# Shaping a nanobody against FliT

Our target is the flagellar protein FliT from [Clostridium] aminophilum: MAVVENDNLIEQVAILLQRRYNIFTEILNLTNDLLEAAGRRDDVSVSLLLDMRQESLEKCEENWQELRQLGENPSGEARYLKKLVFQDPDGIEPTNRMEHKILDLRVRLLDRIREVKEKDRMLSLNMAQEKSYYSGRNR

Our starting nanobody, numbered sequentially rather than by an antibody scheme: QVQLVETGGGLVQPGGSLRLSCTASGFKSTPQYATWYRQAPGKQRELVAVISIILGYTNYTDSVRGRFTISRDNTKNMVYLQMNSLKPEDTAVYYCNVDFGSSWGQGTQVTVSS

In silico complex, binder last:
């Protein structure tokens, strides 16, 4: 009874992880929009979309700080949180429905982050190469 | 108004090392990308390295891969290029850029000669 506040903590973790997934989905959509605008050489749209993506990245940082604050509890809850949120999900055996939900959210989140990284890699290379050749020829 | 200042260039023997720094100021928001370019006499400016500051992804042109490392210091808003195993072919003026913008600094000269 006094031992178990895991349900309240795990619900807070689930909310923050779902929110983080939604933020990274927003970042993915903006990154795809950036790739399209860069392909059209639409510098105005690229600048606007970078500003919008920066706003989403700030939300992502705020969300991260909320997750970290949950882990600063000086009890066994902090150890439990660190395991559920920060350890490799492949090494965790869920014991209840909420832990299953958390680990599923983490897998989906990691996959969404991977998608963002792949698209950002494409964007950065395309933009960097364009600046190398075309912007330099008429200096 | 974005301003870029490159430092750390110099004369070095083949096989030597240098660390370039880029100080960027005048931004309205945190930069999302930083890049290093180089331009040898009579050649077009070419990409050397890129970093996505927010995601930590890096990429390099093939001729420097494994020898050069781009990195950043978030606390000082600085970007670095660590250059190891330098070759005469690396001789150039090195420029940094932020968010693929149209602003350029004066660059920093790197000369690799025996």
């Amino acid at each position: 009874m006094a031992v178990v506040e895991n349900d309240n903590l795990i619900e807070q973790v689930a909310i923050l992880l779902q929110r983080r997934y939604n933020i990274f989905t927003e970042i993915l959509n903006l990154t795809n929009d950036l790739l399209e605008a860069a392909g059209r050489r639409d510098d105005v749209s690229v600048s606007l979309l970078l500003d919008m993506r920066q706003e989403s990245l700030e939300k992502c940082e705020e969300n991260w700080q909320e997750l970290r604050q949950l882990g600063e509890n000086p009890s066994g809850e902090a150890r439990y949180l660190k395991k559920l949120v920060f350890q490799d999900p492949d090494g965790i055996e869920p014991t209840n429905r909420m832990e299953h939900k958390i680990l599923d959210l983490r897998v989906r989140l990691l996959d969404r982050i991977r998608e963002v990284k792949e698209k950002d890699r494409m964007l950065s290379l395309n933009m960097a190469q364009e600046k190398s050749y075309y912007s330099g020829r008429n200096r | 108004q974005v301003q870029l200042v490159e430092t750390g260039g110099g004369l070095v023997q083949p096989g030597g090392s240098l660390r370039l720094s880029c100080t960027a100021s005048g931004f309205k928001s945190t930069p999302q990308y930083a890049t290093w370019y180089r331009q040898a006499p009579g050649k077009q400016r070419e990409l050397v390295a890129v970093i996505s500051i927010i995601l930590g992804y890096t990429n390099y042109t093939d001729s420097v891969r494994g020898r050069f490392t781009i990195s950043r210091d978030n606390t000082k808003n600085m970007v670095y290029l660590q250059m190891n195993s330098l070759k005469p072919e690396d001789t150039a003026v090195y420029y940094c850029n932020v968010d693929f913008g149209s602003s350029w600094g004066q660059g920093t000269q790197v000369t690799v000669s025996s």

Every structure and binding outcome here is computed, and none is measured.

## Round 1: G101→P

Due to G101→P in CDR3, the predicted interaction is undermined. Glycine's backbone hydrogen-bonds to the target's K131, whereas proline only brushes that lysine. The binder's Y37 and L47 also lose their contacts with target S132. Proline's rigid ring probably disturbs the backbone here. The starting design remains our best so far, the incumbent.

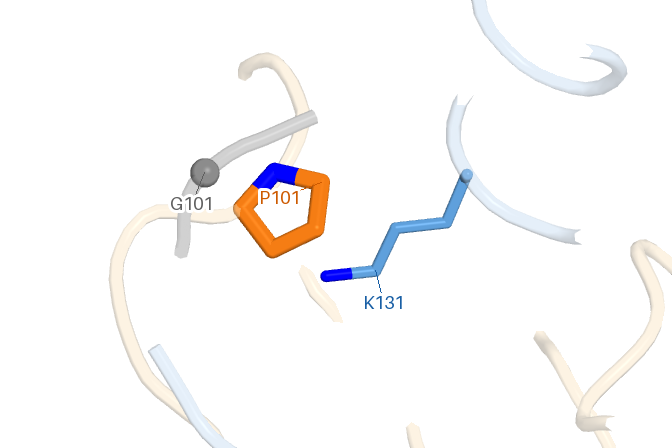
G101→P beside target K131, with the old side chain gray, the new one orange and the target blue. Throughout, dashed lines are the polar contacts of just the one model drawn; the discussion ignores those that don't recur across predictions.

## Round 2: Q32→F and Y33→K

Here we evaluate Q32→F and Y33→K in CDR1, and the result is predicted to bind far more loosely than the incumbent. Q32 hydrogen-bonds to the target's R53 and L50 backbone; phenylalanine merely rests against target Q54, L57 and E58. Y33 hydrogen-bonds to target R53 and D120; lysine instead forms a salt bridge with D120 and bonds to S124. The pose shifts, and the binder's Y37 loses its contacts. We cannot divide the blame, and we keep neither substitution.

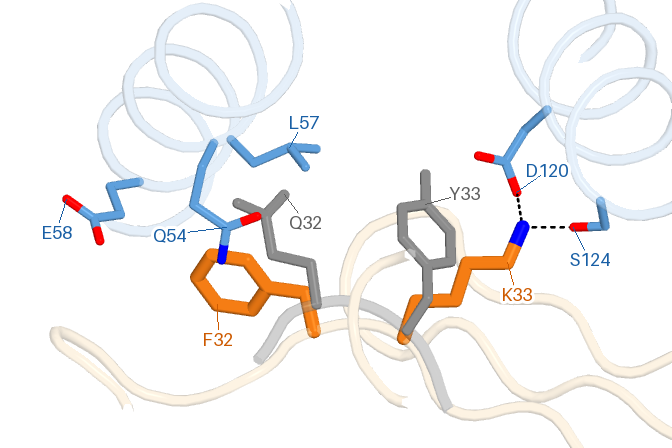
Q32→F and Y33→K near target Q54, L57, E58, D120 and S124, with the old binder laid onto the new pose.

## Round 3: Q32→H

The Q32→H variant is expected to be less able to bind FliT. Histidine preserves the hydrogen bonds to target L50 and R53 and adds one to Q54, but gives up contact with L57. Those contacts do not readily explain the decline. Glutamine stays.

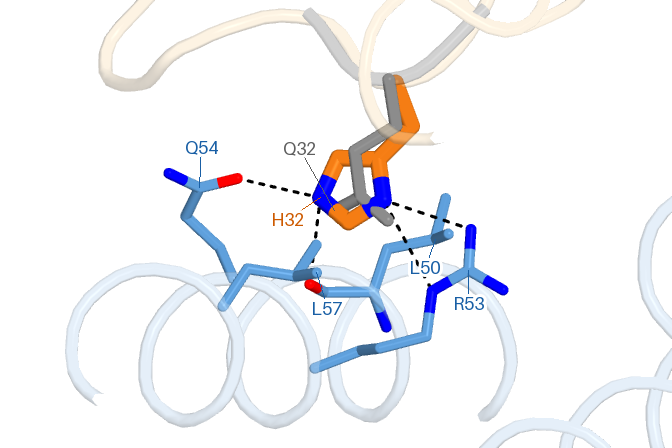
Q32→H among target L50, R53, Q54 and L57.

## Round 4: Y33→N and Y57→E

With Y33→N and Y57→E, the binder's modelled hold loosens. Asparagine only grazes target S124, giving up tyrosine's bonds to R53 and D120. In CDR2, glutamate trades contact with target R121 for a salt bridge to K117. Losing the ring at 33 is a plausible cost, though the pair cannot establish that. We drop both.

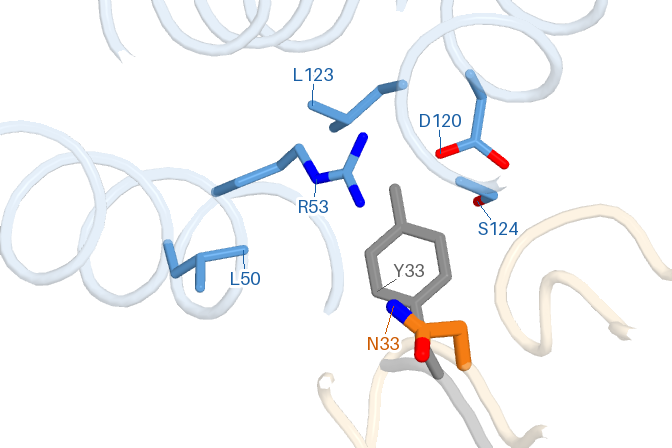
Y33→N with target L50, R53, D120, L123 and S124.

## Round 5: F100→W

Due to F100→W in CDR3, the computed interaction weakens. Phenylalanine lies along a target helix, over S124, M127 and A128. Tryptophan keeps the backbone bond to target K131 but covers L123 in place of A128. The larger ring may simply match this surface less well, and F100 stays.

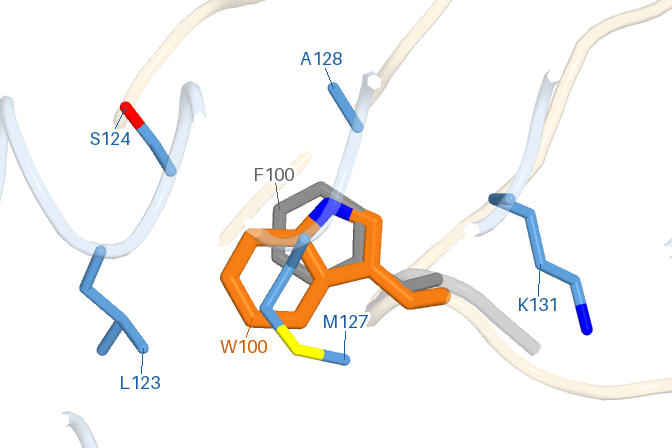
F100→W against target L123, S124, M127, A128 and K131.

## Round 6: F100→N

Now it is F100→N under evaluation, and we get a looser predicted binder than the incumbent. Asparagine touches target M127 and K131 and hydrogen-bonds to E130, while the binder's Y33 gains contact with M127. But position 100 no longer covers target S124 and A128. A new polar bond apparently cannot replace a well-fitted hydrophobic ring, so we keep phenylalanine.

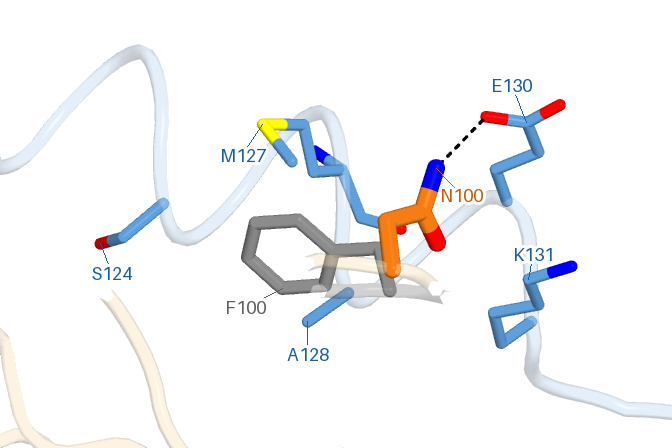
F100→N with target S124, M127, A128, E130 and K131.

## Round 7: Y57→D

The Y57→D substitution is predicted to leave the nanobody better able to bind. Where tyrosine leans against the target's R121, aspartate makes a salt bridge with it. A negative charge plausibly suits this part of FliT, which presents both K117 and R121. We carry D57 forward in a new incumbent.

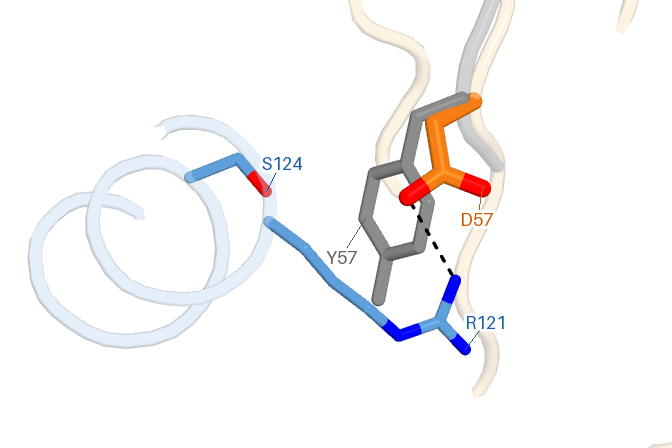
Y57→D beside target R121 and S124.

## Round 8: L55→F

With L55→F in CDR2, the predicted hold tightens. In the incumbent, leucine rests only against target D120; phenylalanine spans V116, K117 and D120. Leucine reaches those same residues in the starting design, so the advantage may lie in how fully a flat ring covers them. Remember that even charged residues offer nonpolar carbon surface. F55 joins D57 in the incumbent.

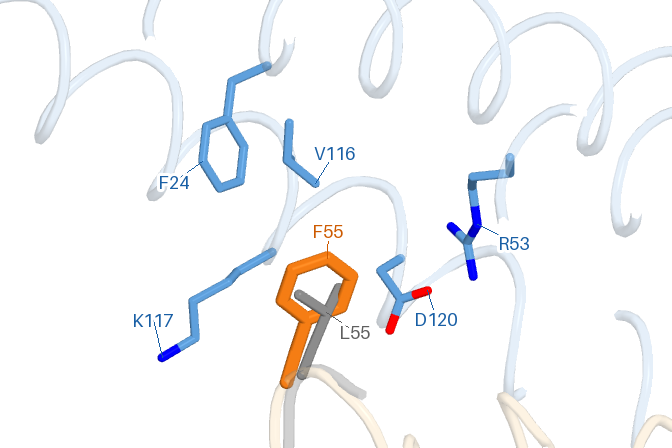
L55→F among target F24, R53, V116, K117 and D120.

## Round 9: S102→N

After S102→N in CDR3, the modelled interaction is essentially undisturbed. Serine scarcely reaches target K131, while asparagine hydrogen-bonds to it. Why no gain? Perhaps the bond only replaces one that water would otherwise supply. The incumbent keeps S102.

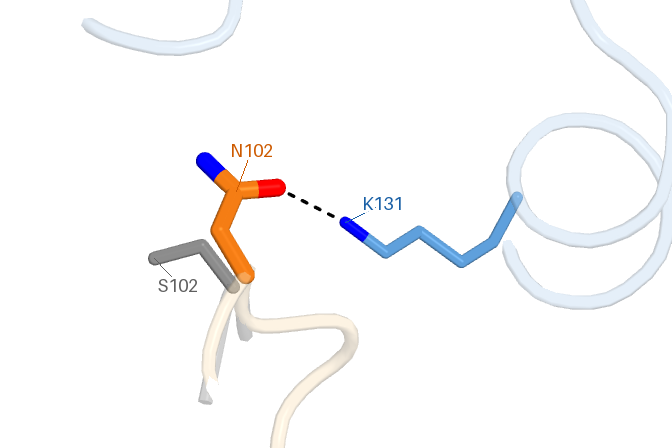
S102→N next to target K131.

## Round 10: S52→T and F100→L

This time we evaluate S52→T with F100→L, and the binder is computed to be looser than the incumbent. In CDR2, threonine loses serine's hydrogen bond to target D120, despite also having a hydroxyl. Leucine retains target M127 but lets go of S124 and A128. Either loss could matter, and neither substitution goes forward.

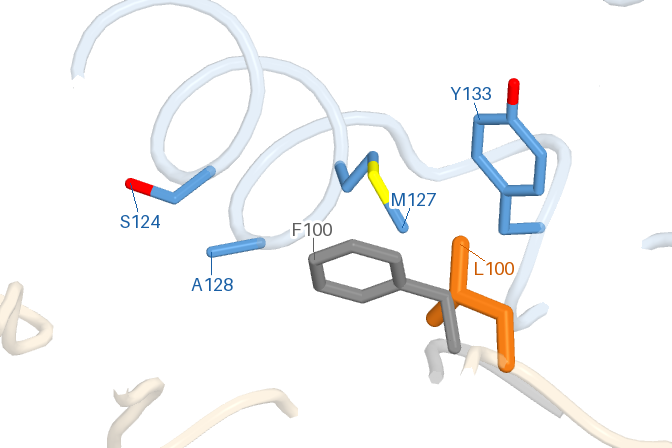
F100→L with target S124, M127, A128 and Y133.

## Round 11: S52→D

The S52→D variant is expected to bind less well. Serine's hydrogen bond to target D120 gives way to a negative charge beside that acidic residue, and the binder's N59 loses a bond to target R121. Repulsion probably compounds the missing bond to D120, which threonine also fails to make. Serine stays.

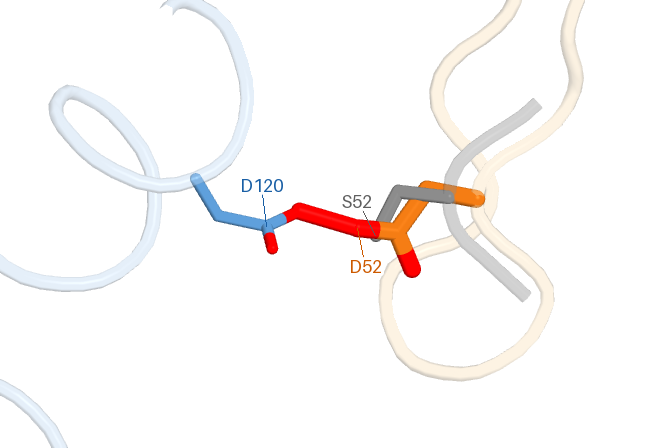
S52→D beside target D120.

## Round 12: Y33→V and D57→A

With Y33→V and D57→A, the computed hold slackens. Valine just skims target S124 and cannot make tyrosine's bonds to R53 and D120. Alanine settles against target R121, and the binder's N59 loses its bond to that arginine. Notice that D57 has only glancing contact with target K117 and R121 in this incumbent, so its salt bridge is not a constant feature. The lost ring, the lost charge or both could be responsible. The incumbent stands.

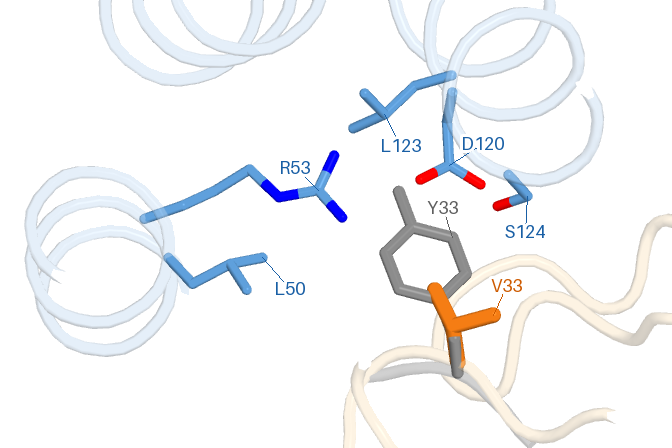
Y33→V among target L50, R53, D120, L123 and S124.

## Round 13: S102→A

Following S102→A, the predicted interaction is about the same. Alanine, like serine, hardly meets target K131. Elsewhere, binder S29 gains a hydrogen bond to target D51, binder Q32 leaves target L57, and binder L47 loses its bond to target S132. Position 102 seems indifferent among the side chains tried, and we keep serine.

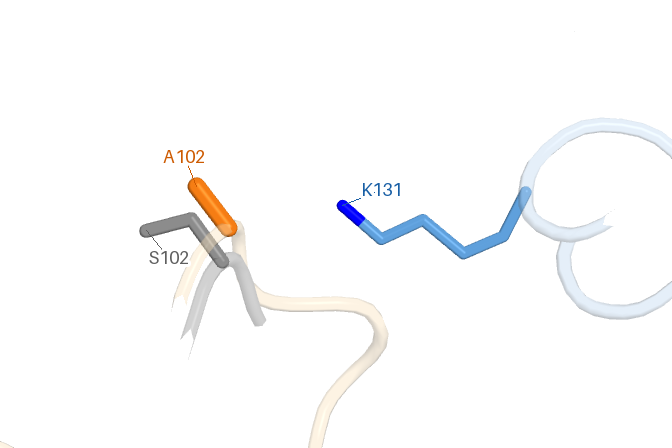
S102→A near target K131.

## Round 14: V50→I and F55→I

It is V50→I and F55→I, both in CDR2, that we now evaluate, and the prediction is a looser binder than the incumbent. Binder position 50 extends its contact from target A128 to S124 and L125 as well. Position 55, however, keeps only target K117, losing V116 and D120. That fits a preference for a ring at 55, although I50 may carry its own cost. We discard both.

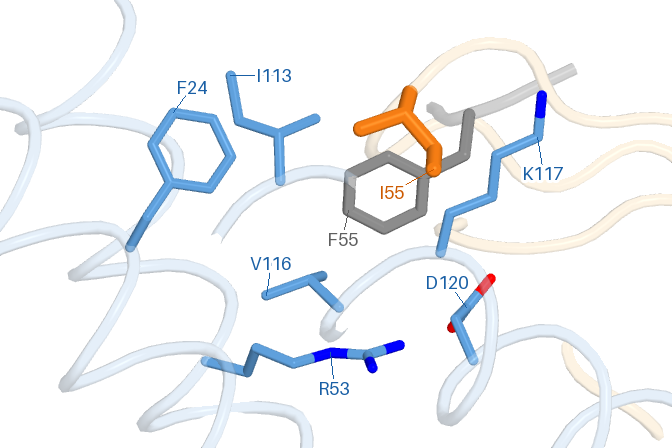
F55→I with target F24, R53, I113, V116, K117 and D120.

## Round 15: T30→V

The T30→V substitution in CDR1 is predicted to leave the nanobody about as able to bind. Both side chains only graze target Q54. Binder Q32 loses contact with target L57, and binder N59 its bond to target R121, at no evident cost. T30 stays.

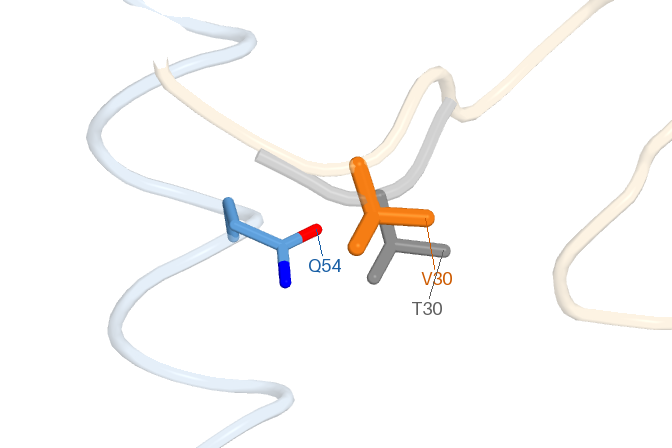
T30→V beside target Q54.

## Round 16: Y33→F and I54→V

With Y33→F and I54→V, the modelled hold tightens. Without the hydroxyl, position 33 gives up its hydrogen bonds to target R53 and D120, but the ring now nestles against L50, R53 and L123 as well as D120 and S124. In CDR2, valine touches target L57 just as isoleucine does. Binder Q32 gains contact with target Q54, while binder N59 loses its bond to target R121.

Broader contact around the ring may outweigh the lost bonds, but we cannot separate its contribution from valine's. Both substitutions enter the incumbent.

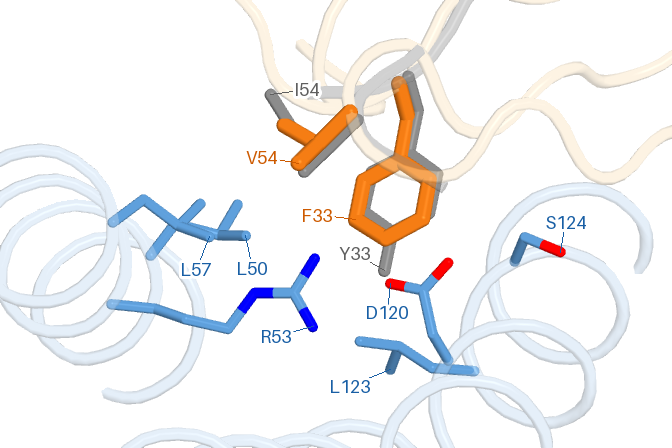
Y33→F and I54→V among target L50, R53, L57, D120, L123 and S124.

## Round 17: F55→Y and D99→V

Due to F55→Y and D99→V, the predicted interaction is severely undermined. Tyrosine covers target V116, K117 and D120, as phenylalanine does. In CDR3, aspartate brushes target L50, and valine makes no lasting contact. Binder N97 gains target K131, but in CDR1, S29 and Q32 come away from target Q54, and F33 from target L50.

Contacts at the substituted positions do not explain so large a drop. An indirect effect on CDR1 is possible, from either substitution. We keep neither.

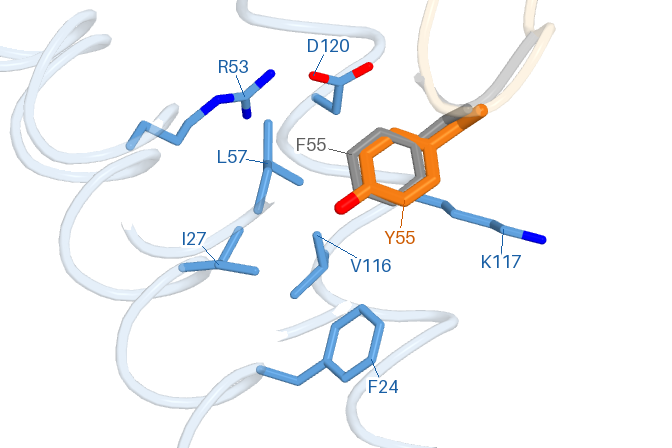
F55→Y with target F24, I27, R53, L57, V116, K117 and D120.

## Round 18: T30→N

Here it is T30→N being evaluated, and the result is predicted to bind about as tightly as the incumbent. Asparagine, like threonine, makes only fleeting contact with target Q54, and binder S29 slips off that residue. Position 30 appears peripheral, and threonine remains.

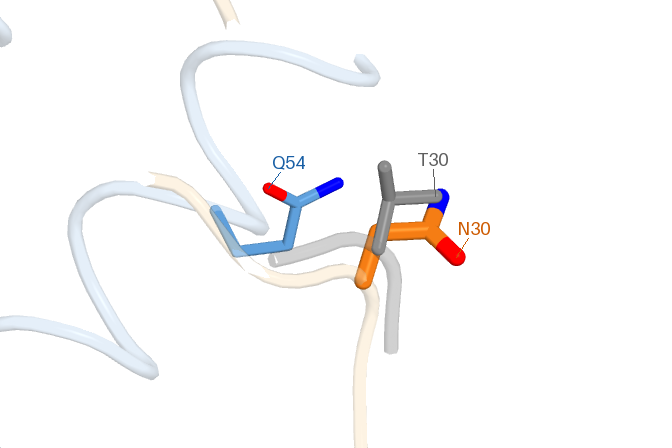
T30→N next to target Q54.

## What FliT wants from a binder

Our best design carries Y33→F, I54→V, L55→F and Y57→D. It is predicted to bind far better than the start, and its interface is modelled with confidence.

Here is its sequence: QVQLVETGGGLVQPGGSLRLSCTASGFKSTPQFATWYRQAPGKQRELVAVISIVFGDTNYTDSVRGRFTISRDNTKNMVYLQMNSLKPEDTAVYYCNVDFGSSWGQGTQVTVSS

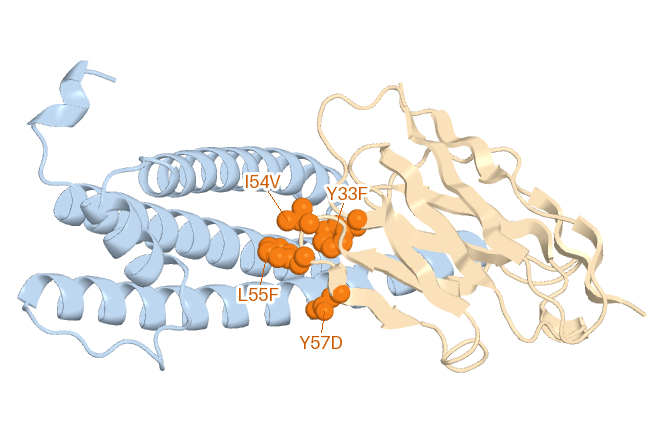
The whole final complex, with the target pale blue, the binder pale orange and side chains that differ from the start as orange spheres.

So what do the predictions favor? Against this largely helical site, they favor phenylalanine at binder positions 33, 55 and 100. F55 covers target V116, K117 and D120, and F100 covers target S124, M127 and A128; single substitutions support both. F33 spans the target's L50 and R53 on one side and D120, L123 and S124 on the other, though its gain comes only in company with binder V54, which meets target L57.

Around those rings, they favor particular polar residues in the binder: glutamine at 32 for target L50 and R53, serine at 52 for target D120, and aspartate at 57 near target K117 and R121. They favor glycine over proline at 101, where the backbone bonds to target K131. The framework's Y37, L47 and W104 also contact the target stretch from A128 to S132, but no round varies them.

The predictions argue against an acid facing target D120, and against tryptophan or asparagine at 100. Nonaromatic residues at 33, and F55→Y together with D99→V, also look risky, though that evidence comes from pairs. Positions 30 and 102 tolerate the substitutions tried without rewarding them. In these models, a well-seated ring seems to be worth more than simply adding a hydrogen bond.